The surface this binder covers is a short loop and a long helix at the N-terminus of a DNA-binding protein from Bacteroidota. Isoleucines, leucines and a phenylalanine run along it, interspersed with charged residues. The binder is a 93-residue miniprotein with three helices.

Target sequence: MAISIITKEDLQQFKIELLEGIKELLLVRTTQQKLWLRTSEVKELLNISSGTLQNLRINGTLSYTKIGGLLYYNYKDIEKLLMKSK

Starting binder sequence: SPLTMAEILRELRRELRNFRRRARRQLREVQAGMHAEILGSEAGRQRYIRFLKAILRLIAHTLAVLNRYERDPQAVTVGEFNAIMRQLRRIQQ

This is the structural model for those sequences.
Amino acid sequence: MAISIITKEDLQQFKIELLEGIKELLLVRTTQQKLWLRTSEVKELLNISSGTLQNLRINGTLSYTKIGGLLYYNYKDIEKLLMKSK
Amino acid sequence: SPLTMAEILRELRRELRNFRRRARRQLREVQAGMHAEILGSEAGRQRYIRFLKAILRLIAHTLAVLNRYERDPQAVTVGEFNAIMRQLRRIQQ
């Protein structure tokens, strides 16, 4: 049997799904507000030494930006490294 | 693993486009005179057409907000999402 018309119940189900998606977007936005990390934060997140982090910078595996003599790292680049680990 | 912004937006757009397709098909059917036994009268048919058109306007509004969010997430306020949900609630009444 085919359900042939869109009902208010169909709209209610759509509302639930839309609200859940919006909540996920807002959660991701909150996380992305901290877009740049300092060296200590990166070392902690990746659980690596300063020497290892320096090697990642030198070999180009991890991009960075220098502002006022301080190094900043993009959170998305850190996330990619975390997602590559087994 | 956690979903990225791009993955969430793709899923939301897919669901919106699916519902839009259903609403557009239904609008064509009702305008062609189909489903008369369910809609009961010309007045009922016109009320249902208005309902479907309101759903299509909601979907268009939502897609426009999501497109702006993709370009600049900070430019879209929580209030704009609340406005979408209020629009949806009005259709439900």
């Amino acid at each position: 049997m085919a359900i042939s018309i869109i009902t208010k119940e169909d709209l209610q189900q759509f509302k639930i799904e839309l609200l859940e998606g919006i909540k996920e977007l807002l959660l991701v936005r909150t996380t992305q507000q901290k877009l740049w990390l300092r060296t200590s934060e990166v070392k902690e997140l990746l659980n690596i030494s300063s020497g290892t982090l320096q090697n990642l910078r030198i070999n180009g595996t991890l991009s960075y930006t220098k502002i006022g003599g301080l190094l900043y790292y993009n959170y998305k680049d850190i996330e990619k490294l975390l997602m590559k680990s087994k | 693993s956690p979903l990225t912004m791009a993955e969430i937006l793709r899923e939301l757009r897919r669901e919106l486009r699916n519902f839009r397709r259903r609403a557009r098909r239904q609008l064509r059917e009702v305008q062609a005179g189909m489903h008369a036994e369910i809609l009961g009268s010309e007045a009922g048919r016109q009320r249902y057409i208005r309902f479907l058109k309101a759903i299509l306007r909601l979907i268009a509004h939502t897609l426009a907000v999501l497109n702006r969010y993709e370009r600049d997430p900070q430019a879209v306020t929580v209030g704009e999402f609340n406005a979408i949900m209020r629009q949806l609630r009005r259709i439900q009444q």

Every structure and binding effect described here is a computed prediction, and none is an experimental measurement. Each mutant is made from the current lead, the best design so far, and compared with it.

The first mutant combines Q26V and Q93E, and computed binding stays about level. In helix 1, the binder's Gln26 hydrogen-bonds to the backbone of target Ser4 and Ile6. Valine cannot make those bonds but still rests against target Ile5, and a new bond from binder Arg22 to the Ile5 backbone may compensate. Binder residue 93 only grazes target Lys8 in either form. The starting design remains the current lead.

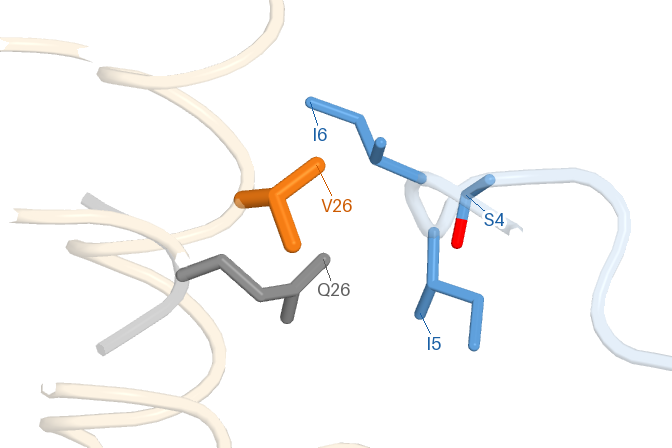
Q26V beside target Ser4, Ile5 and Ile6, with the old side chain in gray, the new one in orange and target residues in blue. Each close-up shows one of several predicted models, with close polar atoms joined by dashes; some don't hold up in repeat predictions, and the text doesn't count them.

S1L with Q92E also leaves the prediction essentially unchanged. Binder position 1 has no lasting contact either way. In helix 3, Glu92 trades a hydrogen bond to target Gln12 for a salt bridge to target Lys15, plausibly an even exchange.

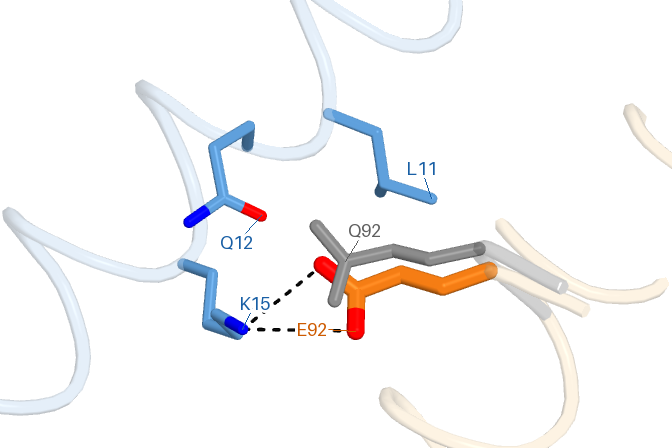
Q92E with target Leu11, Gln12 and Lys15.

With I91Y, computed binding goes down. The tyrosine in helix 3 touches target Leu11 as isoleucine did, and its backbone gains a hydrogen bond to target Lys15. Elsewhere some contacts form, while binder Gln26, His35 and Leu52 lose contacts with the target's loop. The larger ring may shift how the binder sits, and Ile91 stays.

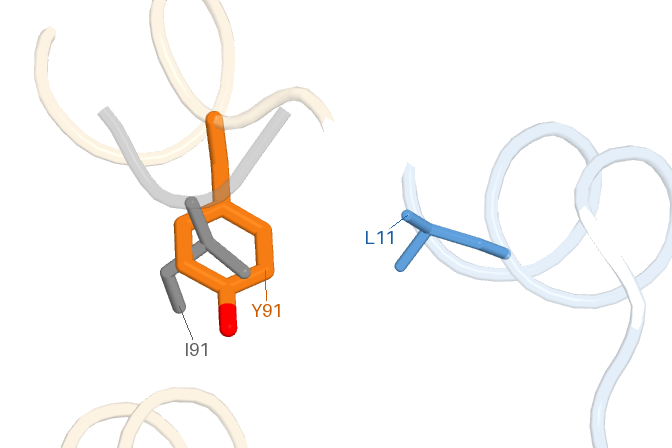
I91Y next to target Leu11.

The mutant carrying E15I and R89D comes out ahead in the prediction. The binder's Glu15, in helix 1, puts a negative charge close to target Glu17. Isoleucine removes that charge and lies against both Glu17 and target Phe14. In helix 3, Arg89 has no steady partner, whereas Asp89 forms a salt bridge with target Lys15. Either change could help, and both pass into the current lead.

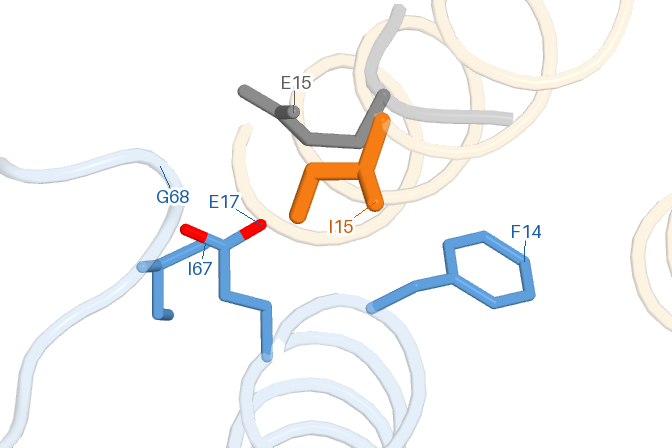
E15I with target Phe14 and Glu17.

Pairing R14L with I38V makes little difference to computed binding. Binder position 14 stays clear of the target. In the binder's loop, Val38 still reaches target Ile5, so the extra carbon of isoleucine seems dispensable. Neither mutation is kept.

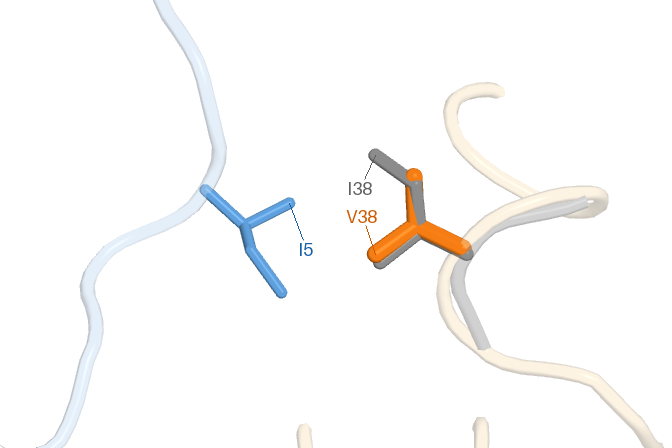
I38V beside target Ile5.

Y69F is expected to be a stronger binder and becomes the current lead. Removing the hydroxyl from this helix 2 residue costs a hydrogen bond to the backbone of target Leu25, while the ring stays against target Leu25 and Arg29. The contacts alone do not explain the gain. One possibility is that the bond does not repay the cost of taking a hydroxyl out of water.

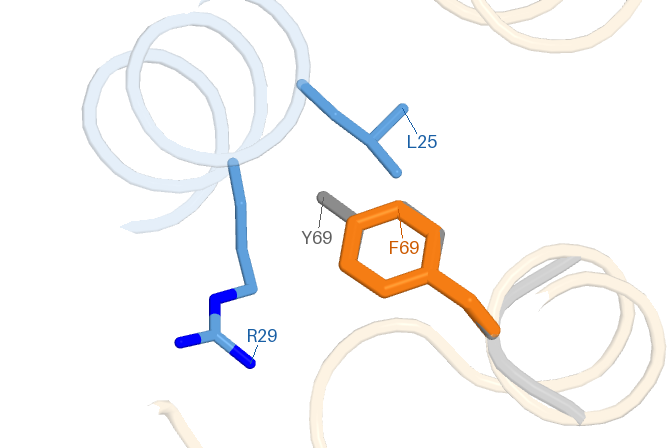
Y69F with target Leu25 and Arg29.

M85V ties with the current lead in the prediction. From helix 3, methionine stretches across target Lys15, Leu18 and Leu19, while the shorter valine reaches only Leu19. That extra reach appears to add little, although Met85 is retained.

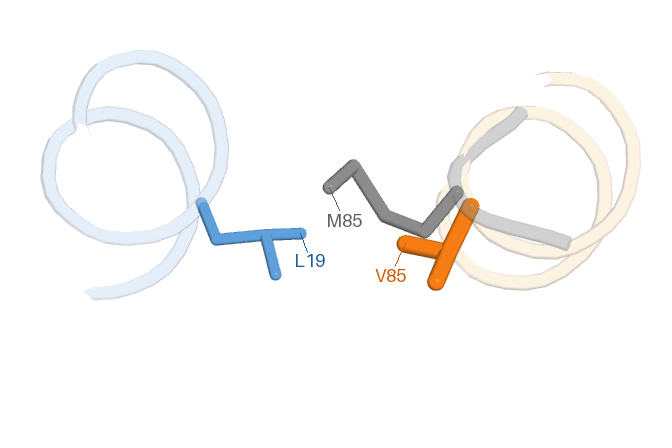
M85V next to target Leu19.

Computed binding holds steady when I8V and L88P are made together. Binder Val8 loses target Val28 but keeps Glu24 and Leu25, and binder Pro88 loses target Phe14 but keeps Leu11 and Lys15. Proline usually disrupts a helix, and it may be tolerated here because it sits near the end of the chain. Neither is carried forward.

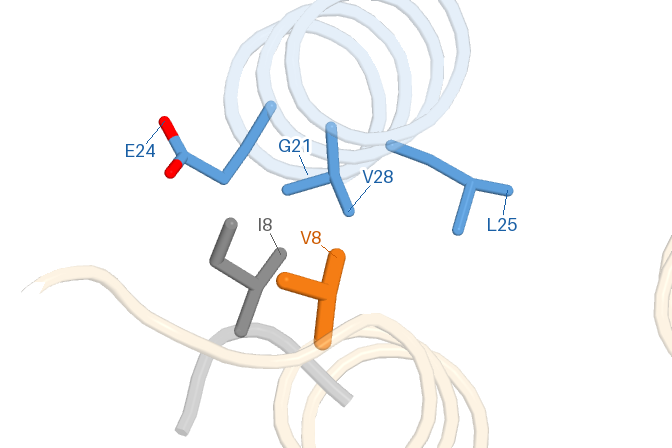
I8V among target Gly21, Glu24, Leu25 and Val28.

L12M plus R22L brings no clear change in the prediction. In helix 1, Leu12 covers target Leu18 and Gly21, and the flexible methionine covers Gly21, Ile22 and Leu25 instead, a similarly nonpolar patch. Binder Leu22 gives up arginine's salt bridge to target Asp10 but preserves the contact with target Ile6.

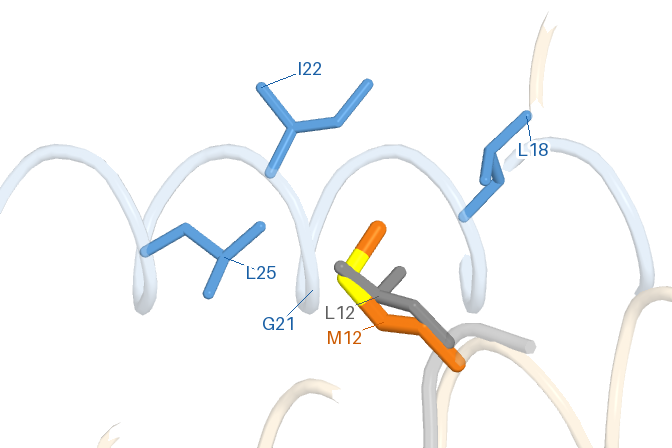
L12M with target Leu18, Gly21, Ile22 and Leu25.

With L3R and Q26D, computed binding goes up. Near the binder's N-terminus, Leu3 only brushes target Val28, but Arg3 forms a salt bridge with target Glu24. Binder Asp26 does what glutamine did, touching target Ile5 and bonding to the Ile6 backbone, while its neighbor Arg25 gains a bond to the backbone of target Ser4. The new charge pair is an appealing explanation, but neither mutation is tested alone. Both join the current lead.

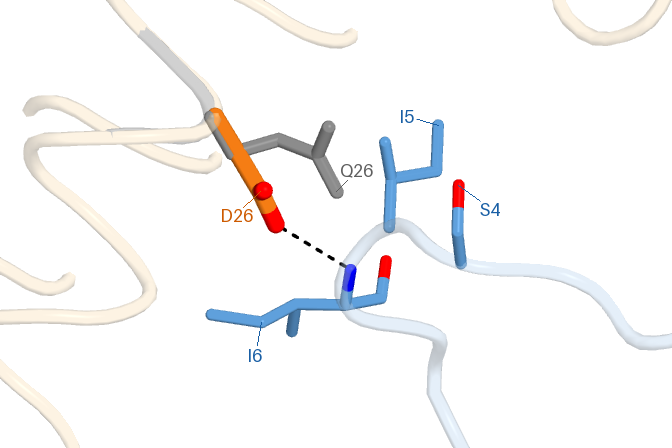
Q26D beside target Ser4, Ile5 and Ile6.

The combination of F69K and F81V comes out behind in the prediction. Binder Lys69 still touches target Leu25, but it brings a positive charge near target Arg29, where the ring used to lie. In helix 3, Phe81 spans target Ile22 and Leu26, and valine reaches only Ile22. Repulsion and lost nonpolar contact could both contribute, so the current lead keeps both rings.

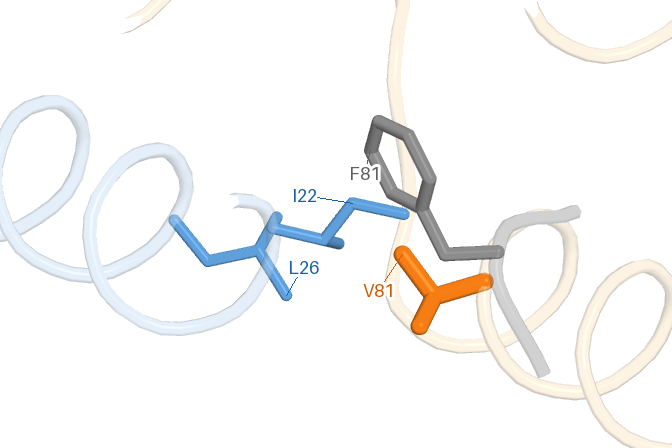
F81V with target Ile22 and Leu26.

Y48E is expected to bind about as well as the current lead. In helix 2, Tyr48 leans on target Ile5 and hydrogen-bonds to the Ile6 backbone, whereas glutamate hardly reaches Ile5. The contacts do not reveal why this loss costs so little.

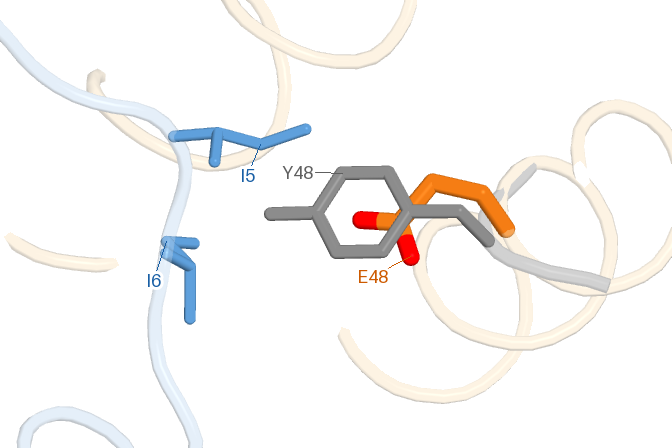
Y48E near target Ile5 and Ile6.

Together, L12Y and F19V give what is expected to be a weaker binder. Binder Tyr12 hydrogen-bonds to the backbone of target Glu17 and Gly21 but loses leucine's contact with target Leu18. Further along helix 1, Phe19 nestles among target Ile6, Asp10, Leu11 and Phe14, and valine retains only Phe14. The new polar bonds probably fail to replace the lost packing, though the blame cannot be divided between the two mutations.

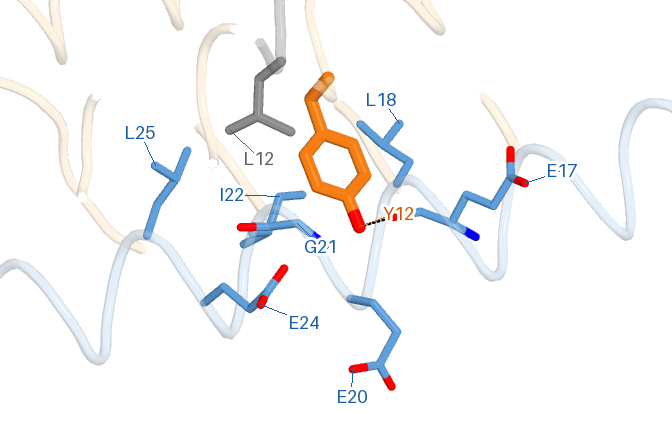
L12Y along the target helix, including Glu17, Leu18 and Gly21.

H61R barely moves computed binding. This fits its place in helix 2, where neither histidine nor arginine makes a persistent contact with the target.

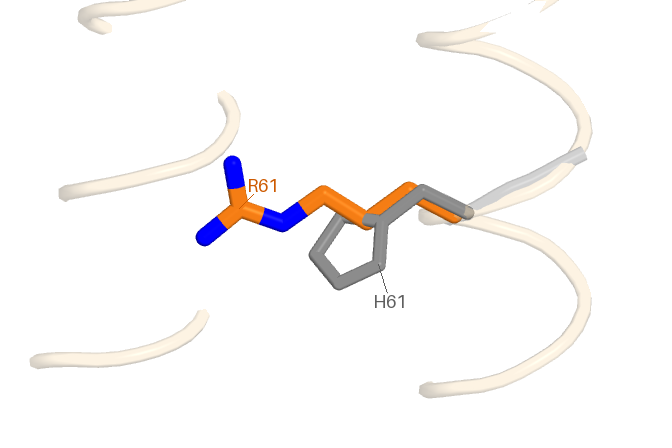
H61R, with no target residue close enough to be drawn.

M5L with D89R comes out even in the prediction. Binder Leu5 keeps methionine's contacts with target Val28 and Arg29 and adds Gln32. Binder Arg89 loses the salt bridge to target Lys15 and approaches the like charge of target Lys23, but it gains contact with target Leu19 and a backbone hydrogen bond to Lys15. Either the salt bridge matters little or the new contacts offset its loss. Met5 and Asp89 stay.

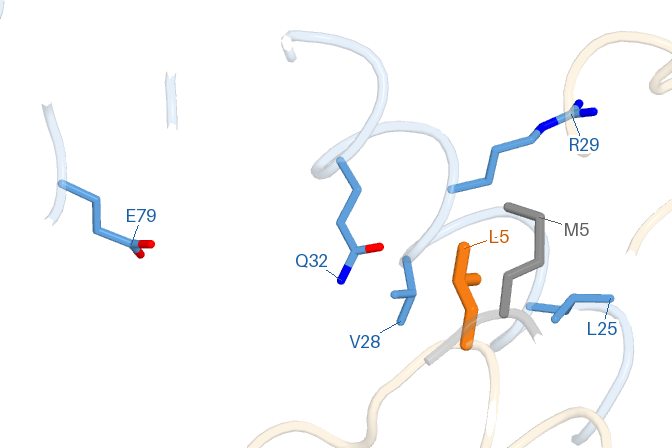
M5L with target Leu25, Val28, Arg29 and Gln32.

After Q92K, predicted binding is much the same. The binder's Gln92 engages target Lys8, Leu11 and Gln12, and lysine lets go of them all. Next door, binder Gln93 picks up contacts with target Ile6 and Thr7, which may make up the difference.

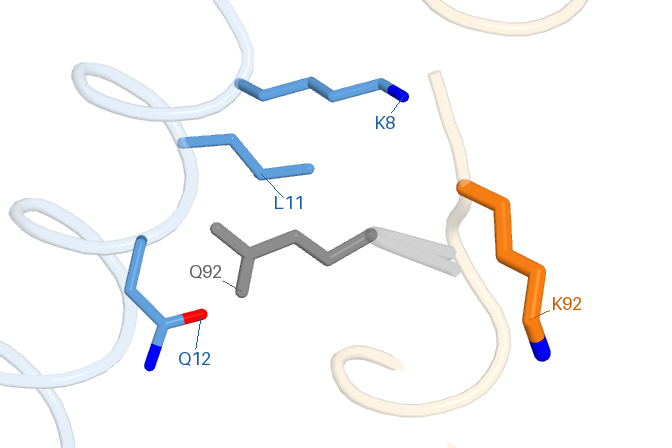
Q92K near target Lys8, Leu11 and Gln12.

R25F neither gains nor loses appreciably in the prediction. The binder's Arg25 hydrogen-bonds to the backbone of target Ser4, and phenylalanine finds no stable partner. That bond, at the edge of the interface, seems to contribute little.

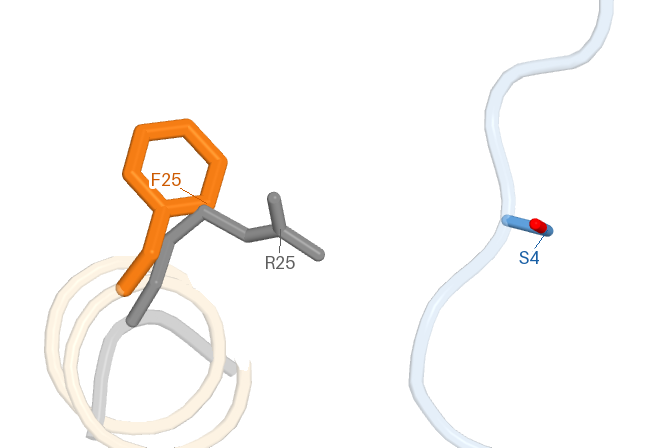
R25F beside target Ser4.

Combining R22L with L58M leaves computed binding about where it was. Binder Leu22 again drops the salt bridge to target Asp10 while staying against target Ile6. In helix 2, Met58 settles onto target Phe14, which leucine only skims. Two level results with R22L suggest that this salt bridge is dispensable, though each includes a second mutation.

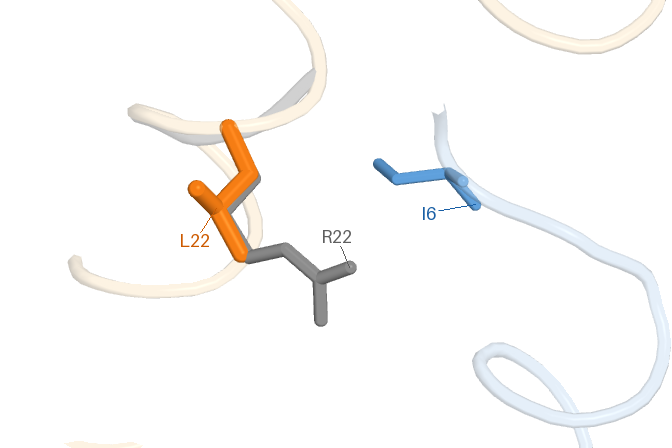
R22L next to target Ile6.

L12Q and F81Y together send computed binding down. Binder Gln12 touches the same target residues as leucine, Leu18 and Gly21, but puts a polar amide on that nonpolar patch. Binder Tyr81 keeps target Ile22 and Leu26 and adds Leu19 and Lys23, bringing a hydroxyl into mostly oily surroundings. Burying either polar group could be costly, and binder Leu88 also loses its contact with target Leu11. Neither mutation is kept.

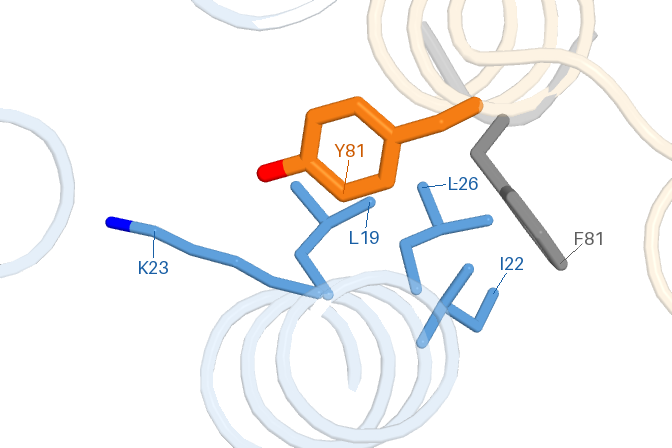
F81Y with target Leu19, Ile22, Lys23 and Leu26.

The best design of the series carries L3R, E15I, Q26D, Y69F and R89D. It comes out far ahead of the starting binder in the prediction, and its interface is modelled with confidence.

Final binder sequence: SPRTMAEILRELRRILRNFRRRARRDLREVQAGMHAEILGSEAGRQRYIRFLKAILRLIAHTLAVLNRFERDPQAVTVGEFNAIMRQLDRIQQ

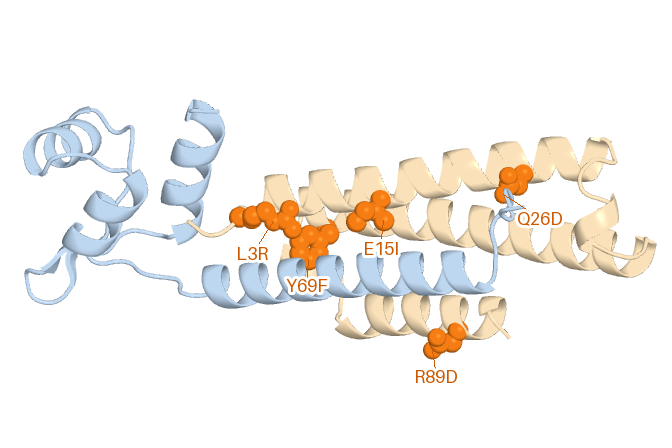
The whole final complex, with the target in pale blue, the binder in pale orange and side chains that differ from the start as orange spheres.

The predictions favor a binder that lays a continuous nonpolar face along the target's helix. Binder Phe19 covers target Ile6, Leu11 and Phe14, with binder Ile15 and Ile91 on the same patch. Further along, binder position 12 suits leucine or methionine over target Gly21, and binder Phe81 spans target Ile22 and Leu26. At binder position 69, phenylalanine is preferred to tyrosine against target Leu25 and Arg29. The evidence is most direct for positions 69 and 91, which are mutated singly, while that for 12, 15, 19 and 81 comes from paired mutations.

Around this face, the favored designs complement the target's charges, with binder Arg3 near target Glu24 and binder Asp89 near target Lys15, although no single salt bridge is shown to be essential. Binder Asp26 sits on the target's loop, and binder positions 22, 25, 48 and 92 tolerate the loss of their polar contacts. On the binder, the predictions argue against a negative charge at 15, a positive charge at 69, small side chains at 19 and 81, polar groups at 12 and 81, and a bulky tyrosine at 91.